The target is a bromodomain-containing protein: EQTPLQEALNQLIRQLQRKDPSAFFSFPVTDLVAPGYSSIIKRPMDFSTMKDKVKKECYKSLDELMVDFKIMCENAMIYNKPDTIYHKAARKLLHSGMKILSQVCIE

The starting binder is an antibody Fv: VH: QVQLVQSGAEVKKPGASVKVSCKASGYSFLRSLLHWVRQAPGQGLEWMGRIFPRAGDTKYAPRLQDRVTMTRDTSTSTVYMELSSLRSEDTAVYYCARQPEGESDYWGQGTTVTVSS VL: DVVMTQSPLSLPVTLGQPASISCKSSQSLQDDFGDNDLNWFQQRPGQSPRRLIYEASKRASGVPDRFSGSGSGTDFTLKISRVEAEDVGVYYCMQDYDILWTFGQGTRLEIK

The two are predicted to dock like this:
Amino acid sequence: EQTPLQEALNQLIRQLQRKDPSAFFSFPVTDLVAPGYSSIIKRPMDFSTMKDKVKKECYKSLDELMVDFKIMCENAMIYNKPDTIYHKAARKLLHSGMKILSQVCIE
Amino acid sequence: QVQLVQSGAEVKKPGASVKVSCKASGYSFLRSLLHWVRQAPGQGLEWMGRIFPRAGDTKYAPRLQDRVTMTRDTSTSTVYMELSSLRSEDTAVYYCARQPEGESDYWGQGTTVTVSS
Amino acid sequence: DVVMTQSPLSLPVTLGQPASISCKSSQSLQDDFGDNDLNWFQQRPGQSPRRLIYEASKRASGVPDRFSGSGSGTDFTLKISRVEAEDVGVYYCMQDYDILWTFGQGTRLEIK
Repeated sequence: EQTPLQEALNQLIRQLQRKDPSAFFSFPVTDLVAPGYSSIIKRPMDFSTMKDKVKKECYKSLDELMVDFKIMCENAMIYNKPDTIYHKAARKLLHSGMKILSQVCIE
Repeated sequence: QVQLVQSGAEVKKPGASVKVSCKASGYSFLRSLLHWVRQAPGQGLEWMGRIFPRAGDTKYAPRLQDRVTMTRDTSTSTVYMELSSLRSEDTAVYYCARQPEGESDYWGQGTTVTVSS
Repeated sequence: DVVMTQSPLSLPVTLGQPASISCKSSQSLQDDFGDNDLNWFQQRPGQSPRRLIYEASKRASGVPDRFSGSGSGTDFTLKISRVEAEDVGVYYCMQDYDILWTFGQGTRLEIK
């Protein structure tokens, strides 16, 4: 019942999520979890939101998913200081995910 | 301000199970991973595993994964470590520790578990 | 699995003299960004461990500047420039790659 694009995007999200084994990025960050988060981060993003956007056909291309993936990782690097676990995890996830995304372009 | 307060000492017989608690306060419980580390008398530190309270996700040391279970209760900001099929070599002080963030470092006071017949 | 090997395992030192502890890992701890996931801990008698050094060379909060860390990849060193009586205890290196911890065997520092 999925379109070919939805299937490709869901498969891509699964590959990206395997690079987040601690599930740091699986769910939205709330101000209860991270004090002051909503005042600092204006475009929150996480894997569950990306999955919902695929389901609702909000993405027209892989590039649009890639933008949201970058925003997700960059948000964590903005909110968290460089020598914190979330910042380091986000930086590593961004690096690994961009490698996966470049390989998908090859097919 | 940040505190990790562990449950009291336990004396157990071989074959039993033990469940040690670690109550966190002074920070956002759901954001920080908690680790369990044990130390047998006169021995070094041994990492047992860790839990991410928000997701409930766990990773265990391979030597212990068949016997250790870590859980959390988000309503009480408490993490639990349960070790089953106890042996005399499980006699140790068990510590919980928060995953360090930058310069910070927080450890519980330790819980002595004695396994004797 | 990563193996962390410390030397020496026992280190008697005269007060006021320097001390040096080596830690070697079986795999490089350096990530793609040049950061080394290597920590040093101190455990004084009867106390919980206390982190001294993170990212191989950065001092944790409240740690005196006589403690310094160096090294990269597989070889790391903790140095105490002038040993004080309060430095007695066991020192551990620890790697935390992917938030999975491995401790070295420990080095017992004692005053001669």

The site spans a loop region from Pro21 to Pro35, with hydrophobic Phe24, Phe27 and Val33, and a largely helical stretch from Tyr79 to Ser96, with Ile85, Tyr86 and the basic Lys88, Arg91 and Lys92. Target residues have no prefix, while H: and L: mark the antibody's heavy and light chains, each numbered sequentially. Nothing here has been measured: structures and binding outcomes alike are computed.

Each candidate modifies the current lead, initially the starting design.

How does H:Arg31Val affect affinity? This CDR-H1 arginine rests against Val33 and Tyr86, hydrogen-bonds to Asn80, and bonds to Tyr86 through its backbone.

Result: Predicted affinity decreases. The candidate has no reliable pose, so its contacts cannot explain the loss.

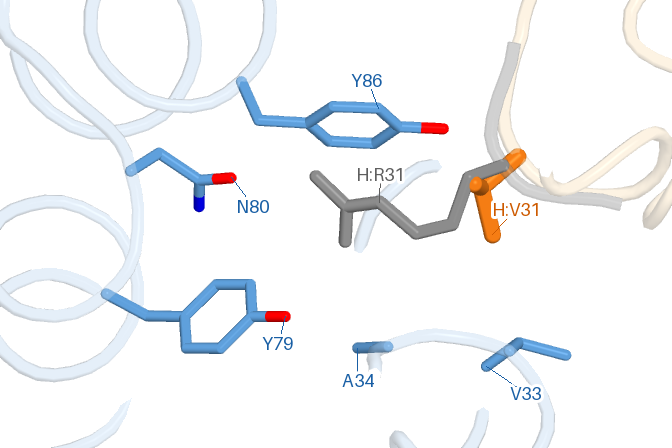
H:Arg31Val near Val33, Asn80 and Tyr86, with the old side chain gray, the new one orange and target residues blue. In every panel, a dashed line is a polar contact in that particular model; a bond that most other predictions lack is treated as absent in the text.

Is binding tighter, looser or the same with H:Leu33Asn/H:Phe52His/L:Asp35Tyr? H:Leu33 touches Phe24, H:Phe52 lies against Ala23, Phe24 and Tyr86, and L:Asp35 forms a salt bridge with Arg91.

Result: Far looser, by prediction. No dependable pose emerges. Putting polar groups around Phe24 while removing a salt bridge could be costly, but the effects cannot be separated.

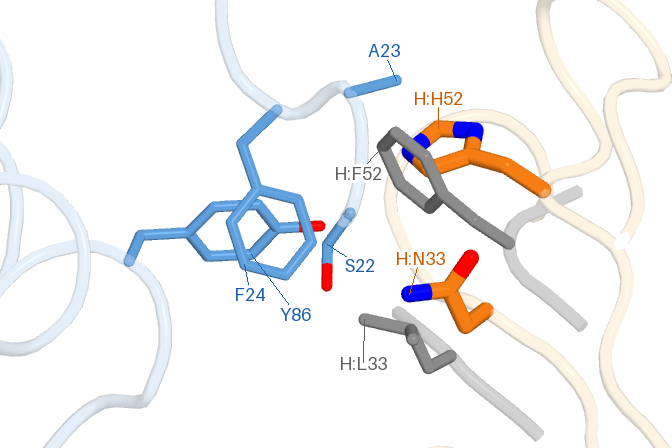
H:Phe52His and H:Leu33Asn with Ala23, Phe24 and Tyr86.

Does binding go down after H:Leu33Pro/H:Ala55Ile/L:Asp32Glu? H:Leu33 sits against Phe24, while H:Ala55 in CDR-H2 only grazes Ala23 and L:Asp32 in CDR-L1 hardly reaches His95.

Result: No, predicted binding goes up, and this becomes the current lead. Proline keeps the Phe24 contact, isoleucine reaches Phe27, and glutamate settles against His95. The longer side chains at the last two positions may fill gaps, though no substitution can be credited alone. The gain comes despite H:Arg50 losing its hydrogen bond to Ser22 and L:Ile99 leaving Phe24 and Ile85.

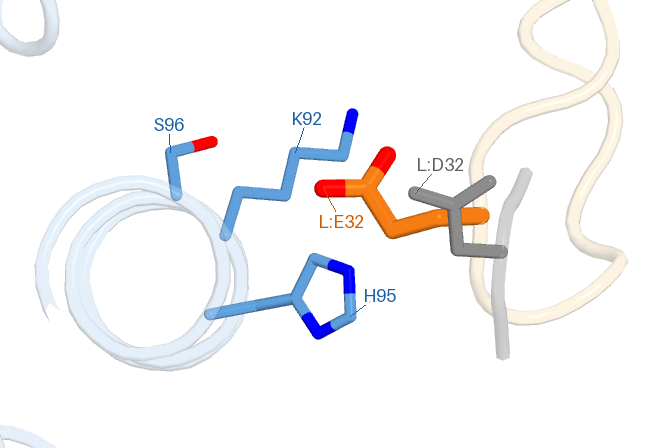
L:Asp32Glu with Lys92, His95 and Ser96.

Would H:Arg31Glu be preferred over the current lead? The arginine still contacts Val33 and Tyr86 and hydrogen-bonds to Asn80.

Result: No, the lead is predicted to bind better. Glutamate keeps the packing and the backbone bond, and adds a hydrogen bond to Tyr86, but loses Asn80. A negative charge may be poorly accommodated in this partly hydrophobic spot.

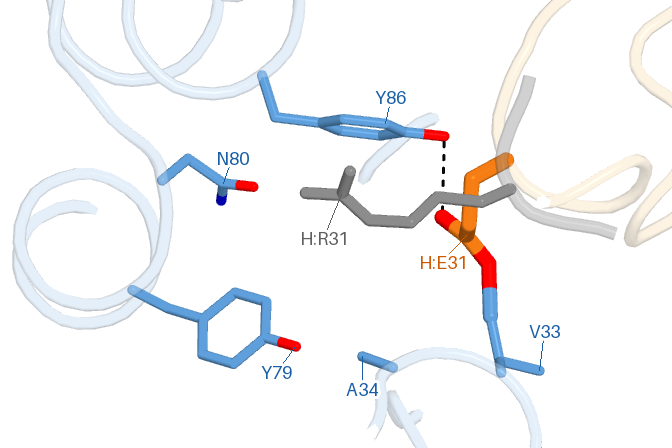
H:Arg31Glu with Val33, Asn80 and Tyr86.

What does L:Phe33Glu do to affinity? This CDR-L1 ring lies across Arg91, Lys92 and His95.

Result: Computed affinity decreases. Glutamate touches Arg91 and forms a salt bridge with it, but gives up Lys92 and His95. Broad coverage of this helix appears to be worth more than another charge pair.

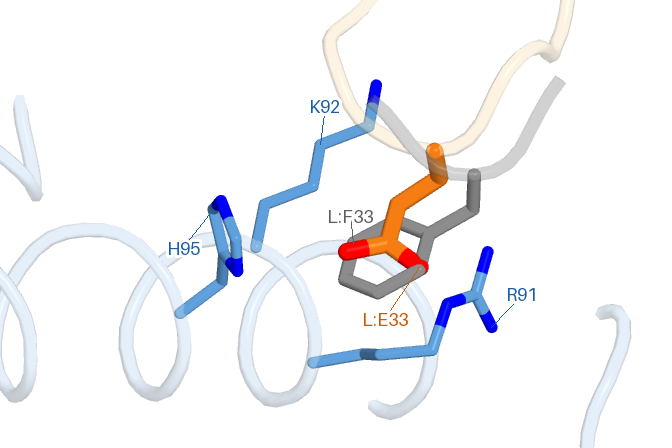
L:Phe33Glu with Arg91, Lys92 and His95.

What is the verdict on H:Ile55Pro: tighter, looser or the same? The isoleucine leans on Phe27.

Result: Looser, as modelled. Proline finds no lasting contact. H:Pro33 also loses Phe24 and H:Arg54 loses its bond to the Pro28 backbone, although L:Ile99 regains Phe24 and Ile85. Proline's short reach and constrained backbone may unsettle CDR-H2.

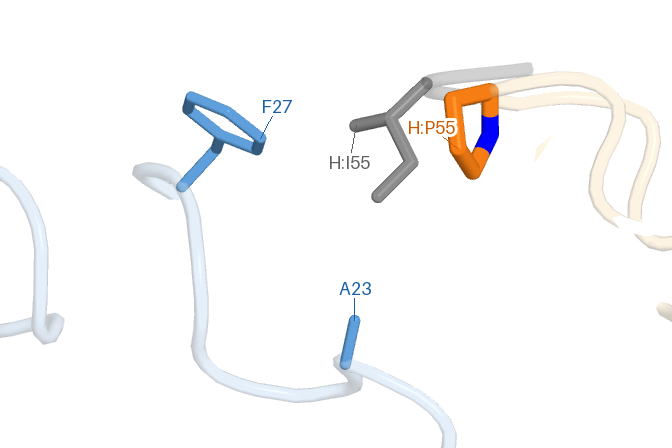
H:Ile55Pro with Ala23 and Phe27.

Does binding drop when H:Arg31Val is made in the current lead? Here too, the arginine touches Val33 and Tyr86 and bonds to Asn80.

Result: No, predicted binding stays level, and the lead is unchanged. Valine preserves the packing and the backbone bond to Tyr86. The Asn80 bond therefore seems dispensable in this background, even though the same substitution hurts the starting design.

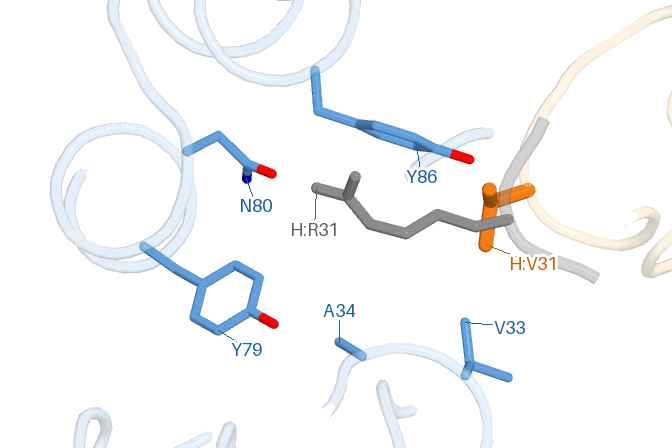
H:Arg31Val with Val33, Asn80 and Tyr86.

Would H:Arg54Tyr engage the target better than the current lead? This CDR-H2 arginine rests on Val33 and hydrogen-bonds to the backbones of Phe24 and Pro28.

Result: Yes, it is predicted to bind better and is carried forward. Tyrosine retains Val33 and the Pro28 bond but drops the Phe24 bond. No added contact explains the gain. Perhaps a neutral ring is cheaper to bury here than a flexible, charged side chain.

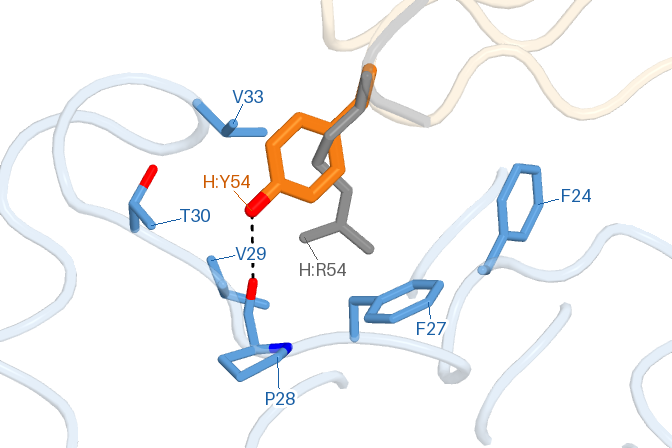
H:Arg54Tyr with Phe24, Pro28 and Val33.

How does affinity respond to H:Ile55Leu/L:Glu32Ser/L:Phe33Tyr? H:Ile55 contacts Phe27, L:Glu32 contacts His95, and L:Phe33 covers Arg91, Lys92 and His95.

Result: Predicted affinity decreases. Leucine loses Phe27, serine keeps His95, and tyrosine adds a bond to the Arg91 backbone but loses Lys92. Elsewhere, L:Ile99 gains Ile85, while H:Pro33 leaves Phe24 and the bonds from H:Arg50 to Ser22 and H:Tyr54 to Pro28 disappear. The resemblance to H:Ile55Pro suggests that isoleucine helps seat the heavy chain, though the light-chain substitutions may contribute.

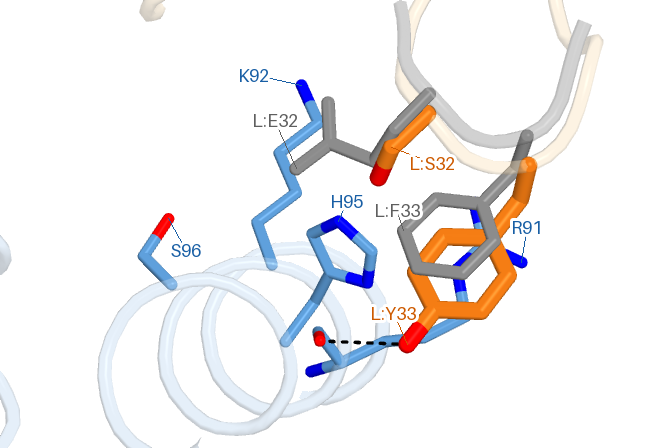
L:Phe33Tyr and L:Glu32Ser with Arg91, Lys92 and His95.

Tighter, looser or the same with H:Tyr54Phe/H:Glu101Asp/L:Asp35Glu? H:Tyr54 engages Pro28 and Val33, and L:Asp35 pairs with Arg91. In CDR-H3, H:Glu101 touches Thr84 and Ile85 and bonds to the Ile85 backbone.

Result: About the same, by prediction, so the lead stands. Both acids keep their contacts, while phenylalanine holds Val33 without the Pro28 bond. The ring may matter more than its hydroxyl, unless the other substitutions mask a loss.

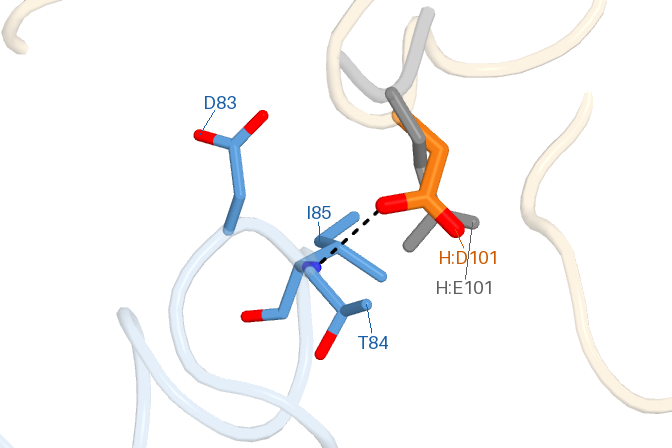
H:Glu101Asp with Asp83, Thr84 and Ile85.

Does binding fall with L:Asp35Glu alone? The aspartate's partner is Arg91.

Result: No, modelled binding holds level, and the substitution is not kept. Glutamate bridges to both Lys88 and Arg91. The extra pairing may add little because water competes well for surface charges.

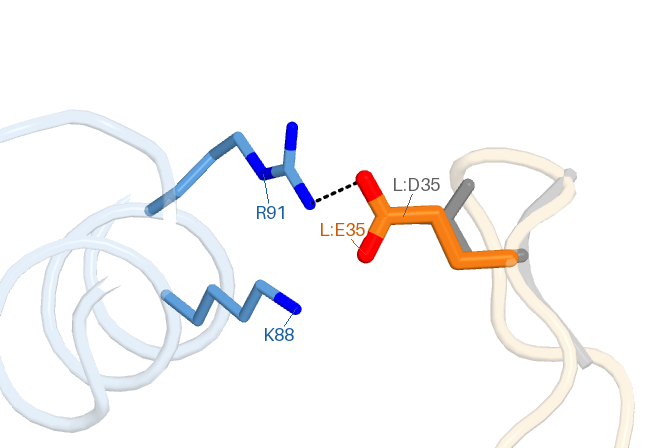
L:Asp35Glu with Lys88 and Arg91.

Would L:Asp35Asn be preferred over the current lead? It puts a neutral amide in place of the acid paired with Arg91.

Result: No, neither is predicted to bind better, and aspartate stays. Asparagine only brushes Arg91, which suggests that this salt bridge contributes little overall.

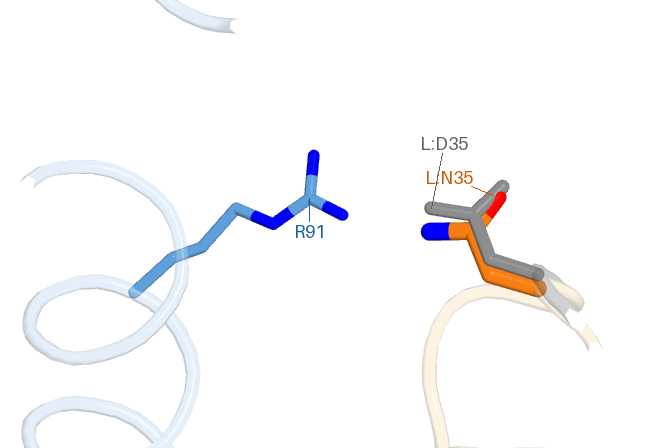
L:Asp35Asn with Arg91.

What effect does H:Ser28Thr/H:Ser32Tyr/H:Glu101Asp have on affinity? The CDR-H1 serines make only glancing contact, H:Ser28 with Val33 and H:Ser32 with Tyr86, while H:Glu101 holds Thr84 and Ile85.

Result: Predicted affinity increases, making this the current lead. Threonine nestles against Val33, tyrosine skims Ile85, and aspartate preserves the glutamate's contacts. L:Lys58 gains a salt bridge to Asp83, while H:Leu30 loses Leu32, H:Arg31 loses Val33 and H:Asp57 loses Ala23. Threonine's methyl group and the new bridge are plausible contributors, but neither is tested alone.

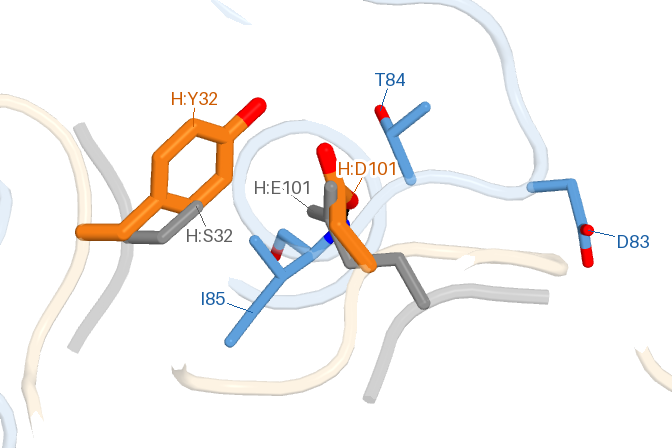
H:Glu101Asp and H:Ser32Tyr with Asp83, Thr84 and Ile85.

Is L:Phe33Tyr/L:Asp37Gly/L:Glu55Ser tighter, looser or the same? L:Phe33 spans Arg91, Lys92 and His95, L:Asp37 pairs with Lys92, and L:Glu55 pairs with Lys88 while sitting near the like-charged Asp83.

Result: Computed binding is about the same, so the lead remains. Tyrosine touches Arg91 and bonds to its backbone but leaves Lys92 and His95. Glycine makes no stable contact, and serine hydrogen-bonds to Lys88. L:Asp31 picks up Arg91 as L:Asp35 switches to Lys88. This reshuffling, with less repulsion near Asp83, may offset the losses.

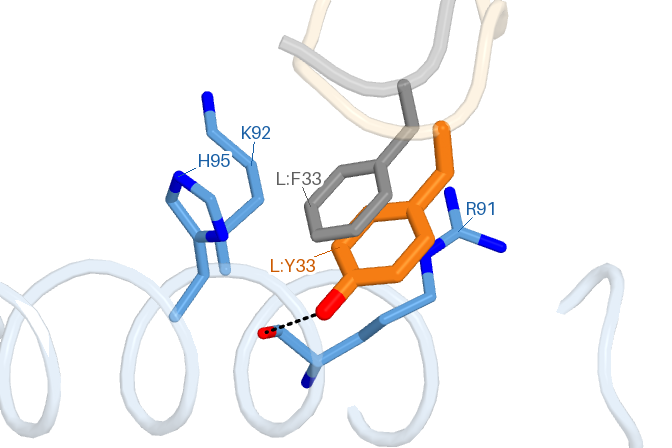
L:Phe33Tyr with Arg91, Lys92 and His95.

Does binding go down with L:Asp35Glu in the current lead? The aspartate again pairs with Arg91.

Result: No, it is predicted to stay level, and aspartate is retained. Glutamate simply reproduces the salt bridge, consistent with a position that tolerates modest changes.

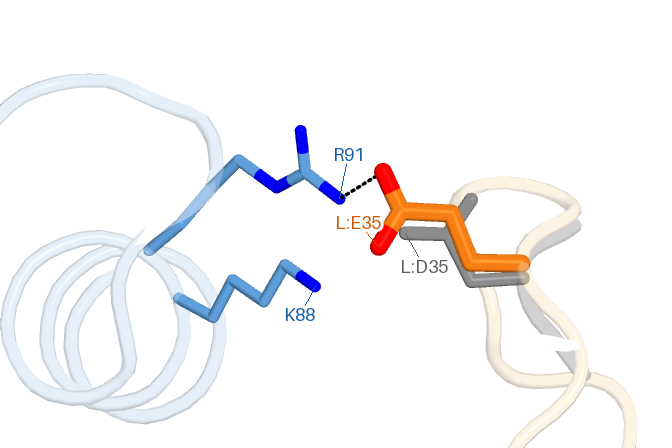
L:Asp35Glu with Lys88 and Arg91.

Would H:Leu30Tyr/H:Pro33His/L:Asp31Ser be favored over the current lead? H:Leu30 touches Val33, H:Pro33 touches Phe24, and L:Asp31 lies against Lys92 in a salt bridge.

Result: No, the lead is expected to bind better. Tyrosine shifts to Leu32, and serine scarcely reaches Lys92. Histidine keeps Phe24, touches Ser22 and bonds to its backbone, while H:Arg50 moves its bond from Ser22 to Pro21. The lost Val33 and Lys92 interactions, or crowding by histidine, could account for the decline.

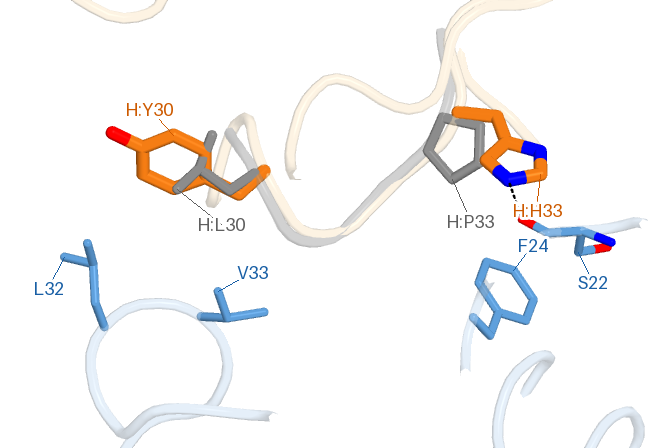
H:Pro33His and H:Leu30Tyr with Ser22, Phe24, Leu32 and Val33.

How does L:Asp31Gln/L:Phe33Glu/L:Asp35Phe affect affinity? L:Asp31 pairs with Lys92 and L:Asp35 with Arg91, while L:Phe33 covers both partners and His95.

Result: Modelled affinity decreases. Glutamine touches Lys92 and the new phenylalanine touches Arg91, neither able to form a salt bridge. Glutamate pairs with Arg91 but leaves Lys92 and His95, and L:Asp37 loses its bridge to Lys92. Since L:Phe33Glu is unfavorable alone, it probably explains part of the loss.

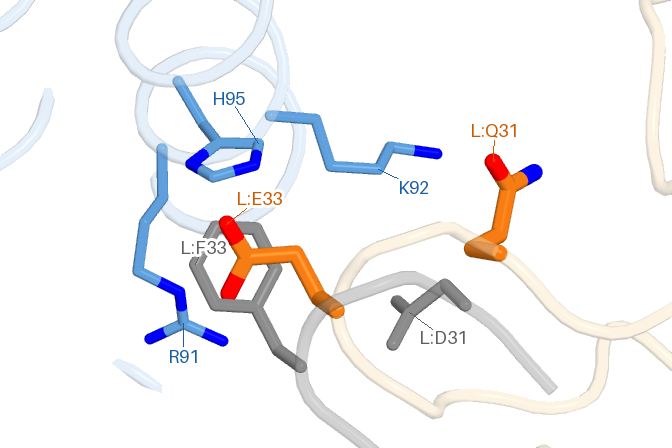
L:Phe33Glu and L:Asp31Gln with Arg91, Lys92 and His95.

The best design overall is H:Ser28Thr/H:Ser32Tyr/H:Leu33Pro/H:Ala55Ile/H:Arg54Tyr/H:Glu101Asp/L:Asp32Glu. It has a confidently modelled interface and is predicted to bind far better than the starting design.

Its sequence is: VH: QVQLVQSGAEVKKPGASVKVSCKASGYTFLRYPLHWVRQAPGQGLEWMGRIFPYIGDTKYAPRLQDRVTMTRDTSTSTVYMELSSLRSEDTAVYYCARQPDGESDYWGQGTTVTVSS VL: DVVMTQSPLSLPVTLGQPASISCKSSQSLQDEFGDNDLNWFQQRPGQSPRRLIYEASKRASGVPDRFSGSGSGTDFTLKISRVEAEDVGVYYCMQDYDILWTFGQGTRLEIK

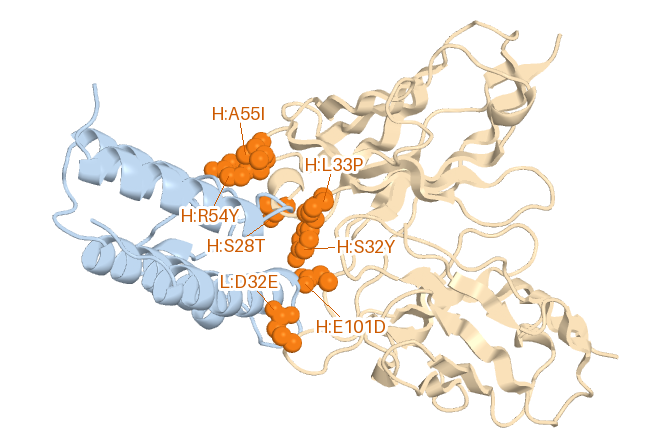
The final complex, with the target pale blue, the binder pale orange and side chains that differ from the start as orange spheres.

On the target's loop region, the predictions favor well-fitted, uncharged side chains: H:Thr28 and H:Leu30 at Val33, H:Pro33 and H:Phe52 at Phe24, and H:Ile55 at Phe27. The aromatic H:Tyr54 beside Val33 is the only improvement isolated by a single substitution. Nearby, H:Arg31 holds Tyr86, while H:Gln99 and H:Asp101 meet Ile85.

On the basic helix, they favor an aromatic ring at L:33, with L:Glu32 reaching His95 and nearby acids facing Lys92. L:35 is more forgiving, accepting glutamate or asparagine with no clear predicted change. They argue against glutamate at H:31 or L:33, against proline at H:55 and, less certainly, against polar replacements around Phe24. Above all, avoid trading broad packing for an extra salt bridge or hydrogen bond.